# Stepwise editing of a minibinder against a DUF4911 protein

The target was a DUF4911 domain-containing protein from Desulfovibrionaceae.

Target sequence: MARKRRPRPCPPPPAQSGRTYVQIKPSDIAMFRFLLEAEDNLALFTIADRFRGVLLLRYSPHQEREFREFMAGLGKEMDIVFLPDPAVSA

Starting binder sequence: HNYEVEPRMEIEGGNLVAPLIIRKGEKPLVAEVAFKMENGEAREAKVRMFLRYRDKKGNLQIKSATKIVKAKSMEELIEIAEKEGKKMIEAH

The predicted pose of the binder on its target:
């Protein structure tokens, strides 16, 4: 049953999405985009540095297992380097 | 039996590219068809294919292949690439 919308003190969890930076060959960016698009909203991607091939990937914590599984599988067929998150803080 | 194909034409890194998404049920294949353009004609293309499927145990599998294809026109190159993508889907 649908519920009435209520104002609540509990904010939405805006900063709890998963995020990771990866580096791939710049020539693989288009293929990576198409592969990700075929996965039905598995993650959002942003090109952080197109010349270096650095991408920012954001995913729901709810889908973290599926995201990890996809990245591990793709990593066997494409060179993917996981980069440190520059803002590793609580 | 039912294949869905979504061809588009884009320019990536100065090369004319046709990304194809070929789907049979829950088995998407993404192909990148990169044309070798000479004198305004495309007689050769490099086809990079990635297939995602789940095996009988439910494990995610991603397989890739690259093929060089040749034909007399861009349309024929795309048709060959679609055929190669379908063959790869059927092999898994």
């Amino acid at each position: 049953m649908a519920r009435k919308r209520r104002p609540r003190p509990c904010p939405p969890p805006p900063a709890q999405s998963g995020r990771t930076y990866v580096q791939i060959k710049p020539s693989d960016i288009a293929m990576f985009r198409f592969l990700l698009e075929a996965e039905d909203n598995l993650a959002l991607f942003t090109i952080a540095d197109r010349f270096r091939g650095v991408l920012l990937l954001r995913y729901s914590p709810h889908q973290e297992r599926e995201f990890r599984e996809f990245m591990a599988g793709l990593g066997k067929e494409m060179d993917i380097v996981f980069l440190p998150d520059p803002a590793v803080s609580a | 039996h039912n294949y869905e194909v979504e061809p588009r034409m884009e320019i990536e890194g100065g090369n004319l590219v046709a990304p194809l998404i070929i789907r049979k049920g829950e088995k998407p294949l993404v192909a990148e068809v990169a044309f070798k353009m000479e004198n305004g004609e495309a007689r050769e293309a490099k086809v990079r294919m990635f297939l995602r499927y789940r095996d009988k145990k439910g494990n995610l599998q991603i397989k890739s292949a690259t093929k060089i294809v040749k034909a007399k026109s861009m349309e024929e190159l795309i048709e060959i690439a679609e055929k190669e993508g379908k063959k790869m889907i059927e092999a898994h």

Every structure and binding effect described here was predicted by computation, not measured.

## Step 1: P7G and P19V

The edits P7G and P19V replaced two binder prolines: Pro7 in strand 1, which had no stable target contact, and Pro19 in strand 2, which rested against target Phe34. Predicted affinity was essentially unchanged, so the starting design remained the incumbent, the best design so far. Val19 still met Phe34, now joined by binder Glu10, suggesting that another small nonpolar residue could serve here.

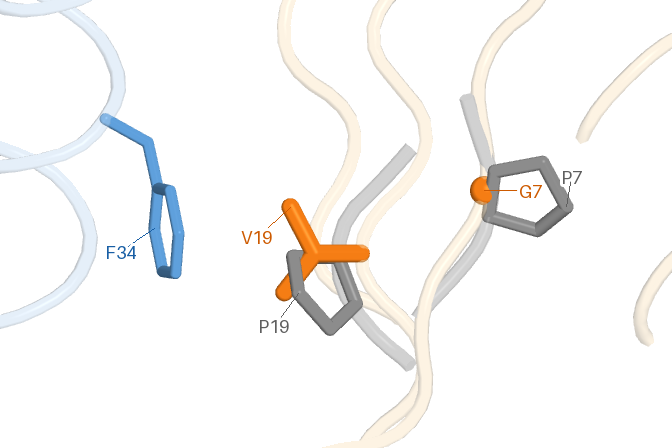
P19V and P7G, with old side chains in gray, new ones in orange and target Phe34 in blue. Only one of the repeated predictions is pictured each time, with dashes for its possible hydrogen bonds; the discussion ignores those that don't recur across predictions.

## Step 2: A31I and L60F

Before A31I and L60F, binder Ala31 (strand 3) grazed target Met31, and Leu60 (strand 5) lay against target Glu69 and Phe70. The variant underperformed in silico and was dropped. Ile31 made no lasting contact, while Phe60 kept both partners and added target Gly73. These contacts did not explain the decline.

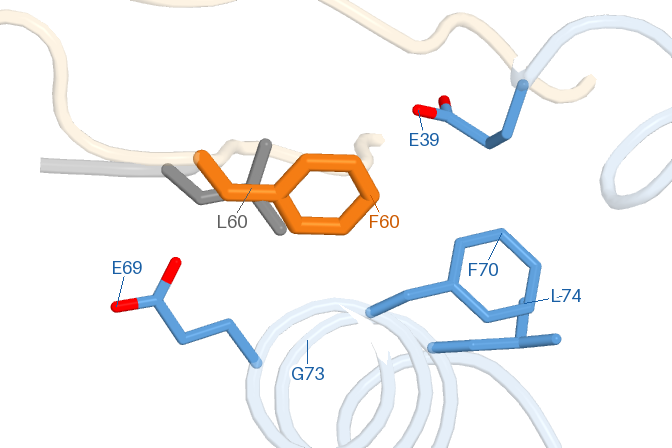
L60F with target Glu39, Glu69, Phe70, Gly73 and Leu74.

## Step 3: R8M and E10D

R8M and E10D altered binder strand 1, where Arg8 brushed target Phe34 and Glu10 had no consistent partner. Predicted affinity decreased, and the incumbent stayed. Met8 still only skimmed Phe34 and Asp10 remained unengaged, leaving the cause unclear.

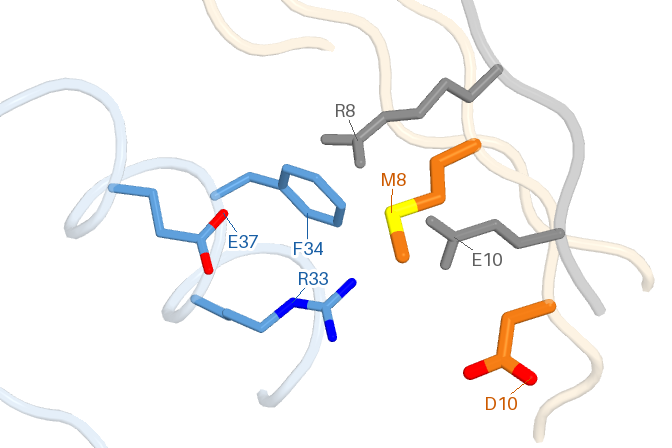
R8M and E10D with target Arg33, Phe34 and Glu37.

## Step 4: L60N and S64R

L60N and S64R changed binder strand 5, where Leu60 touched target Glu69 and Phe70, and Ser64 hydrogen-bonded to target Glu77 through both backbone and side chain. Predicted affinity decreased sharply, and neither edit was kept. The variant could not be placed reliably on the target. Polar asparagine may have suited Phe70 poorly, and arginine may have been too long to reproduce serine's close bonding.

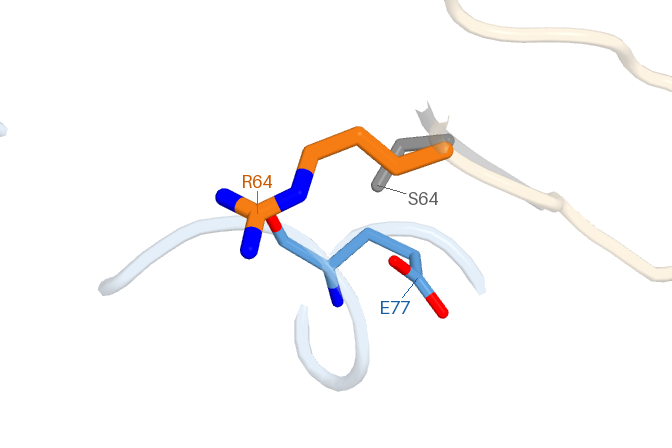
S64R with target Glu77.

## Step 5: R52I and S64G

R52I removed the salt bridge from binder strand 4 to target Glu39, while S64G removed the hydroxyl bonded to target Glu77. The pair was expected to hurt greatly and was discarded. No dependable bound structure emerged. Either edit could have been responsible; glycine, being flexible, may also have loosened its strand.

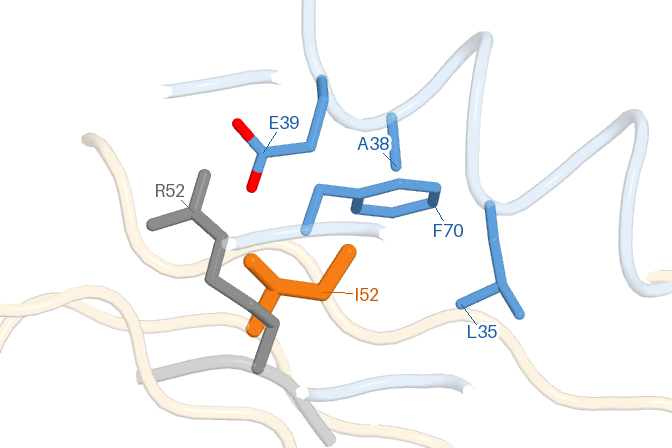
R52I with target Leu35, Ala38, Glu39 and Phe70.

## Step 6: E12Q and R52L

E12Q and R52L replaced binder Glu12 (strand 1), which grazed target Ala30, and Arg52, the partner of target Glu39. The variant matched the incumbent in silico without displacing it. Gln12 lightly touched target Ser27 and Ala30, and Leu52 settled against target Leu35, Glu39 and Phe70. New hydrophobic packing plausibly offset the lost salt bridge.

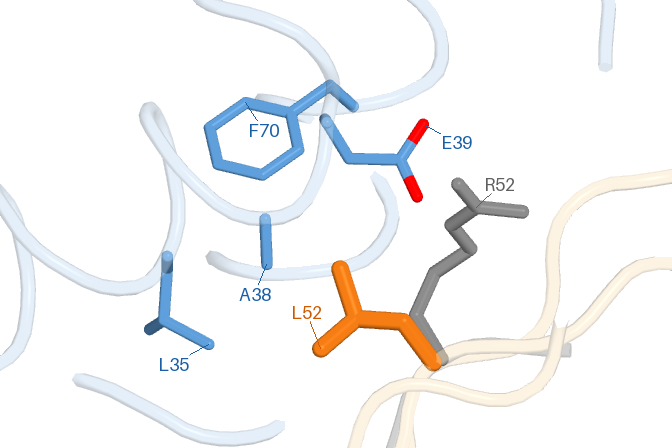
R52L with target Leu35, Ala38, Glu39 and Phe70.

## Step 7: E12G and F50R

E12G trimmed the binder residue bordering target Ala30, and F50R replaced a strand 4 ring nestled among target Met31, Leu35, Leu74, Glu77 and Met78. The variant underperformed by a wide margin in silico and was rejected. Its position on the target was uncertain. Burying a charge in this largely hydrophobic patch was the likeliest cause, although Gly12 may have contributed.

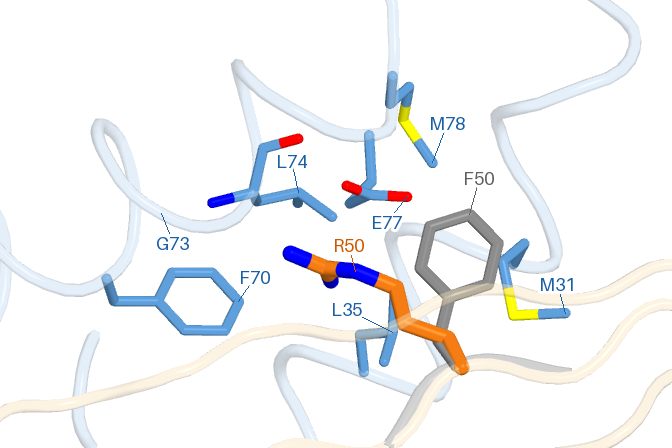
F50R laid onto the earlier design's pose, with target residues including Met31, Leu35, Leu74 and Met78.

## Step 8: P19E and L60F

P19E and L60F changed binder Pro19, beside target Phe34, and Leu60, beside target Glu69 and Phe70. A large decrease in predicted affinity left the incumbent in place. No reliable complex was obtained. Because Phe60 had allowed one in step 2, suspicion fell on Glu19, whose charge would be a poor neighbor for an aromatic face.

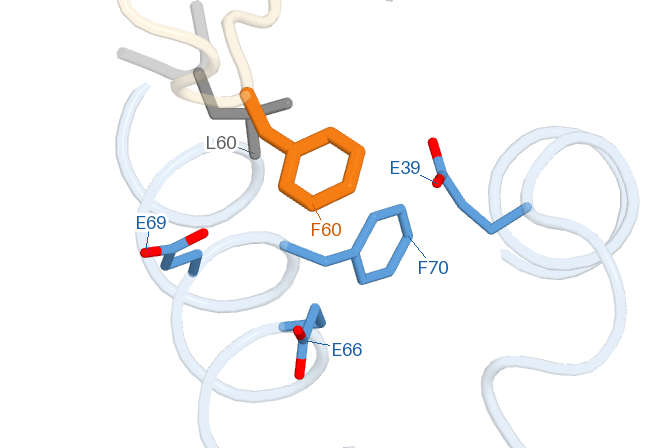
L60F with target Glu39, Glu66, Glu69 and Phe70.

## Step 9: R54T and S64G

R54T and S64G affected binder Arg54 (strand 4), salt-bridged to target Glu69, and Ser64, hydrogen-bonded to target Glu77. Together they were expected to hurt severely, and both were dropped. The binding geometry was unresolved. All three variants lacking Ser64 had now behaved this way, suggesting that it anchored the binder, though it was never edited alone.

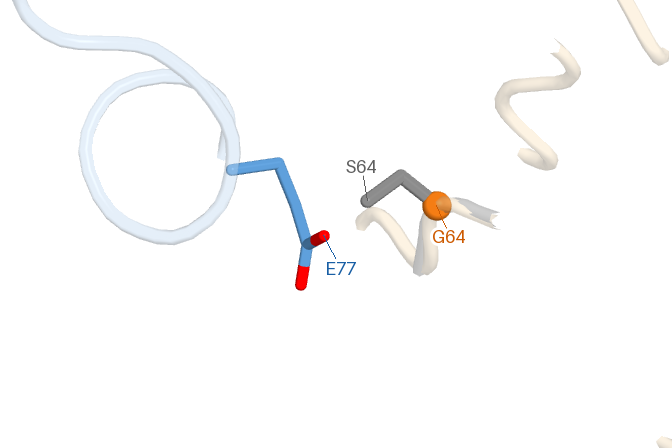
S64G with target Glu77.

## Step 10: E12M and P28F

E12M and P28F replaced two binder residues with marginal contacts: Glu12 near target Ala30, and Pro28 (strand 3) near target Ala38. Predicted affinity increased greatly, and the variant became the incumbent. Met12 leaned on target Ser27, while Phe28 covered target Phe34, Leu35 and Ala38. The ring probably buried nonpolar helix surface that proline could not reach, but this step did not separate the edits.

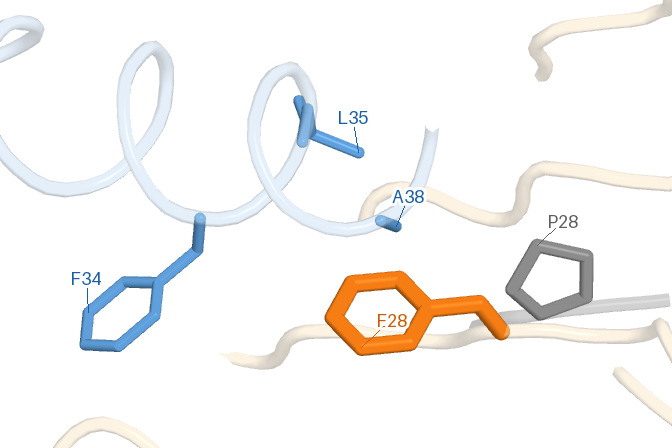
P28F with target Phe34, Leu35 and Ala38.

## Step 11: I21V and R48F

In the new incumbent, I21V shortened a strand 2 side chain touching target Phe34, and R48F removed a strand 4 salt bridge to target Asp28. The variant underperformed heavily in silico and was set aside. It had no trustworthy bound arrangement. Reduced packing and the exchange of a complementary charge for a nonpolar ring could both have mattered.

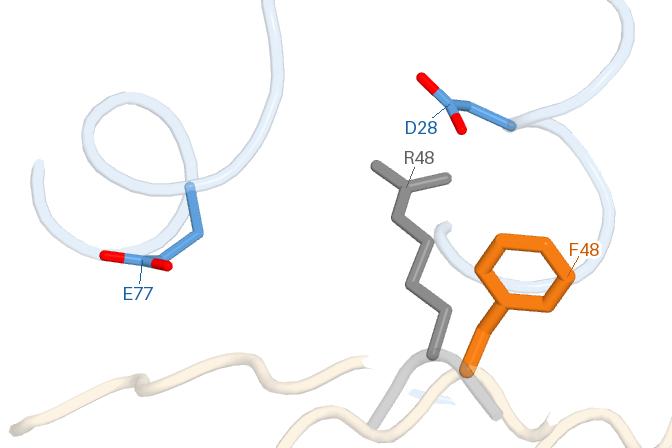
R48F with target Asp28 and Glu77.

## Step 12: E32W and R52H

E32W and R52H replaced binder Glu32 (strand 3), which lay against target Met31, and Arg52, which paired with target Glu39. Predicted affinity decreased steeply, so the incumbent stood. New contacts could not be assigned with confidence. Tryptophan may have been too bulky, and histidine probably supplied neither arginine's charge nor leucine's packing.

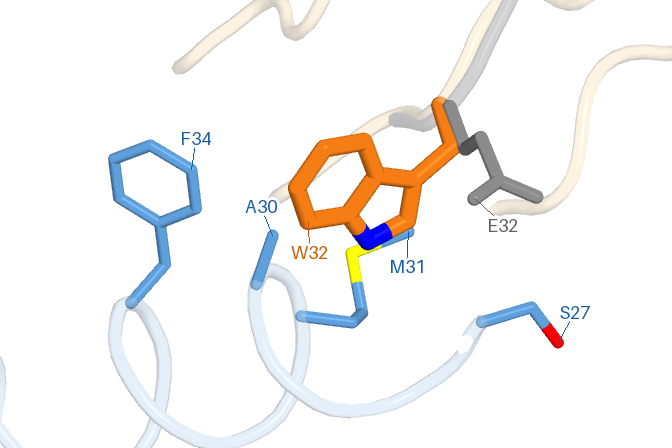
E32W laid onto the earlier design's pose, with target Ser27, Ala30, Met31 and Phe34.

## Step 13: I21F and E32M

I21F and E32M changed binder Ile21, next to target Phe34, and Glu32, next to target Met31. The variant outperformed the incumbent in silico, and both edits were carried forward. Phe21 retained the Phe34 contact, while Met32 spanned Met31 and Phe34. An aromatic partner and a flexible, uncharged chain probably suited this hydrophobic surface, though their shares were unknown.

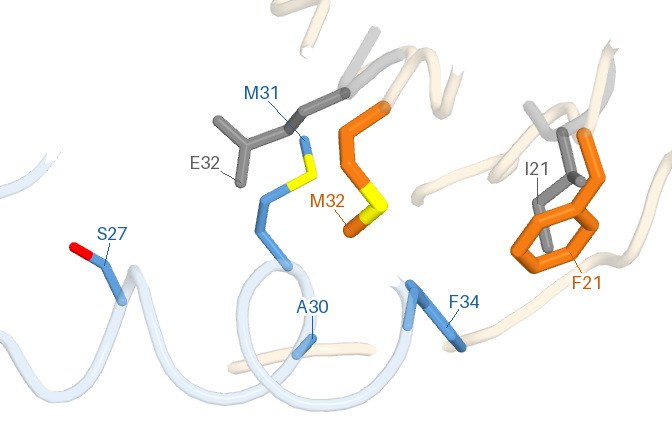
E32M and I21F with target Ser27, Ala30, Met31 and Phe34.

## Step 14: G13F and A71G

G13F and A71G altered two binder loop residues, neither in regular contact with the target. The combination was expected to hurt and was not adopted. Phe13 reached target Ser27, binder Phe28 gained target Glu39, and Gly71 stayed unengaged. The added contacts did not account for the loss, which might have reflected altered loop conformations.

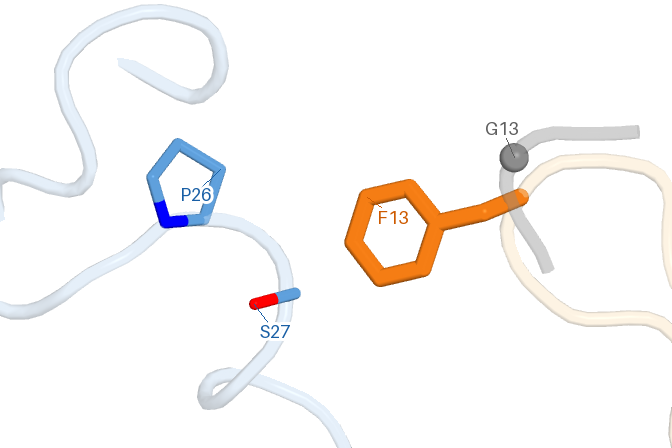
G13F with target Pro26 and Ser27.

## Step 15: R48Q and R54Q

R48Q and R54Q neutralized the binder arginines paired with target Asp28 and Glu69, respectively. Predicted affinity decreased, and the arginines were retained. Gln48 rested against target Met31, Gln54 found no stable partner, and binder Leu60 lost its packing and backbone hydrogen bond with Glu69. Charge pairing therefore seemed useful at one or both sites, perhaps also steadying neighboring contacts.

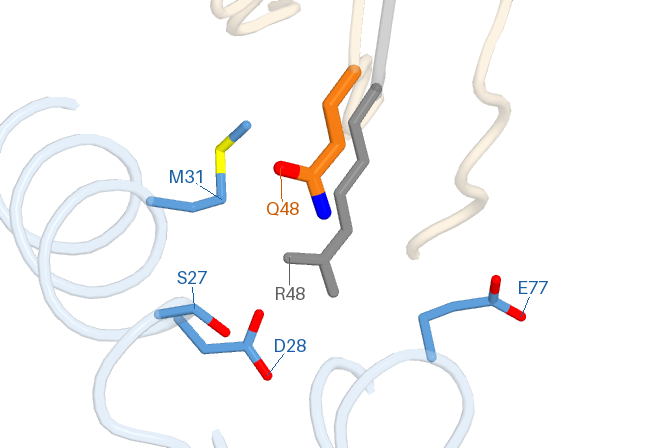
R48Q with target Ser27, Asp28, Met31 and Glu77.

## Step 16: M12E and A91K

M12E reverted binder Met12, which by now touched target Ala30, and A91K changed a helix residue without a target partner. Predicted affinity held level, and the incumbent remained. Glu12 only grazed Ala30 and Lys91 made no lasting contact, suggesting that the methionine contributed little.

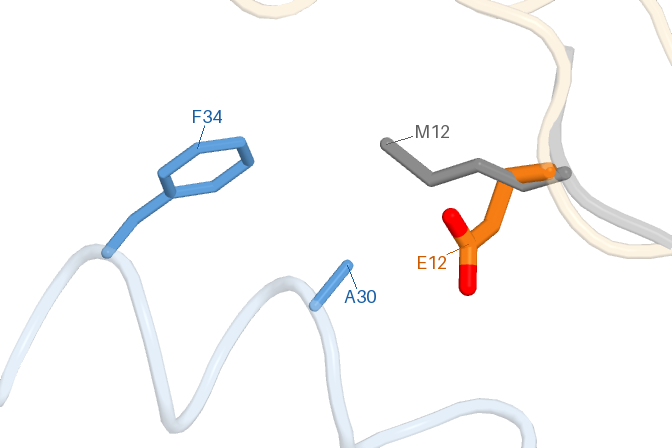
M12E with target Ala30 and Phe34.

## Step 17: M12E and Q61I

M12E again removed the methionine beside target Ala30, this time with Q61I at an unengaged position in binder strand 5. The pair was expected neither to help nor to hurt and was not kept. Neither new residue contacted the target consistently, which fitted a peripheral role for both.

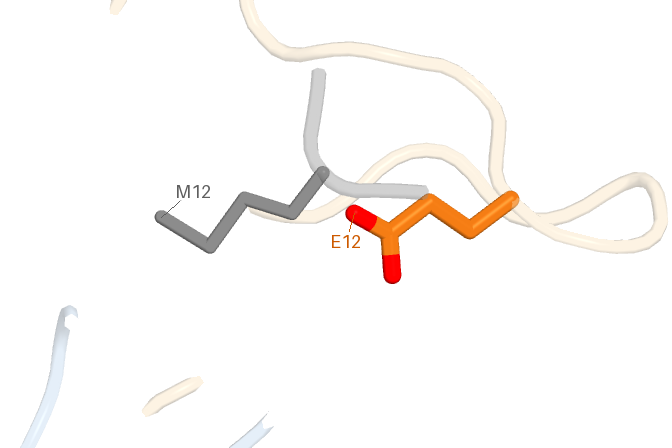
M12E with the old binder laid onto the new pose and no target residue close enough to draw.

## Step 18: M12E and G13F

M12E and G13F replaced binder Met12, against target Ala30, and its unengaged loop neighbor Gly13. In silico, the variant roughly tied with the incumbent, which was retained. Glu12 brushed target Ser27 and Ala30, and Phe13 lay against target Pro26 and Ser27. The repeated tolerance of M12E pointed indirectly to P28F as the main source of the gain in step 10.

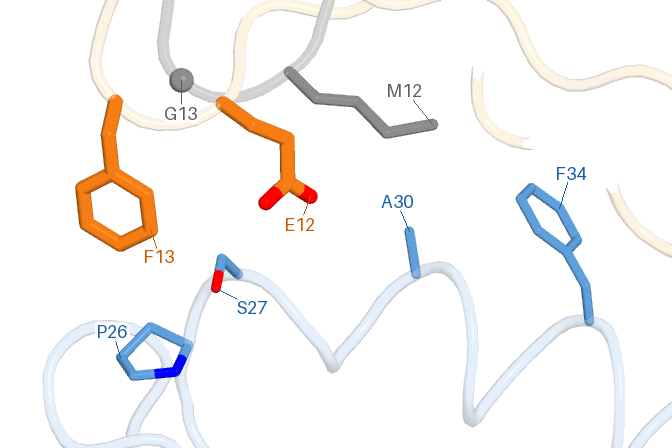
M12E and G13F with target Pro26, Ser27, Ala30 and Phe34.

## Final design and target preferences

The best design was the incumbent from step 13, carrying E12M, I21F, P28F and E32M. It far outperformed the start in silico, with a confidently predicted interface.

Final binder sequence: HNYEVEPRMEIMGGNLVAPLFIRKGEKFLVAMVAFKMENGEAREAKVRMFLRYRDKKGNLQIKSATKIVKAKSMEELIEIAEKEGKKMIEAH

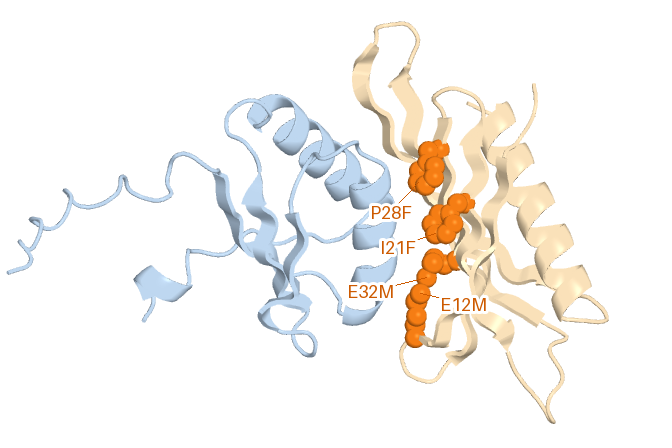
The final complex, with the target pale blue, the binder pale orange and side chains that differ from the start as orange spheres.

The predictions favored binder strands presenting a broad hydrophobic face to the target's helices. At its center, binder Val30 and Phe50 met target Met31 and Leu35, with Phe50 also reaching Leu74 and Met78. Binder Leu60 and Ile62 covered target Phe70. Target Phe34 was best surrounded by nonpolar binder residues: a small one at position 19, with Phe21 and Met32. An aromatic ring at binder position 28 extended this face to target Ala38.

Around that core, the predictions favored polar partners for the target's acids: binder Arg48 for Asp28, Arg54 for Glu69, Ser64 for Glu77, and Arg52 for Glu39, although leucine was tolerated at 52. Binder position 12 was permissive, and extra contact from position 13 brought no predicted gain. With the caveat that edits always came in pairs, the predictions argued against placing charges at binder positions 19 or 50, replacing Ser64, or giving up the salt bridges of Arg48 and Arg54.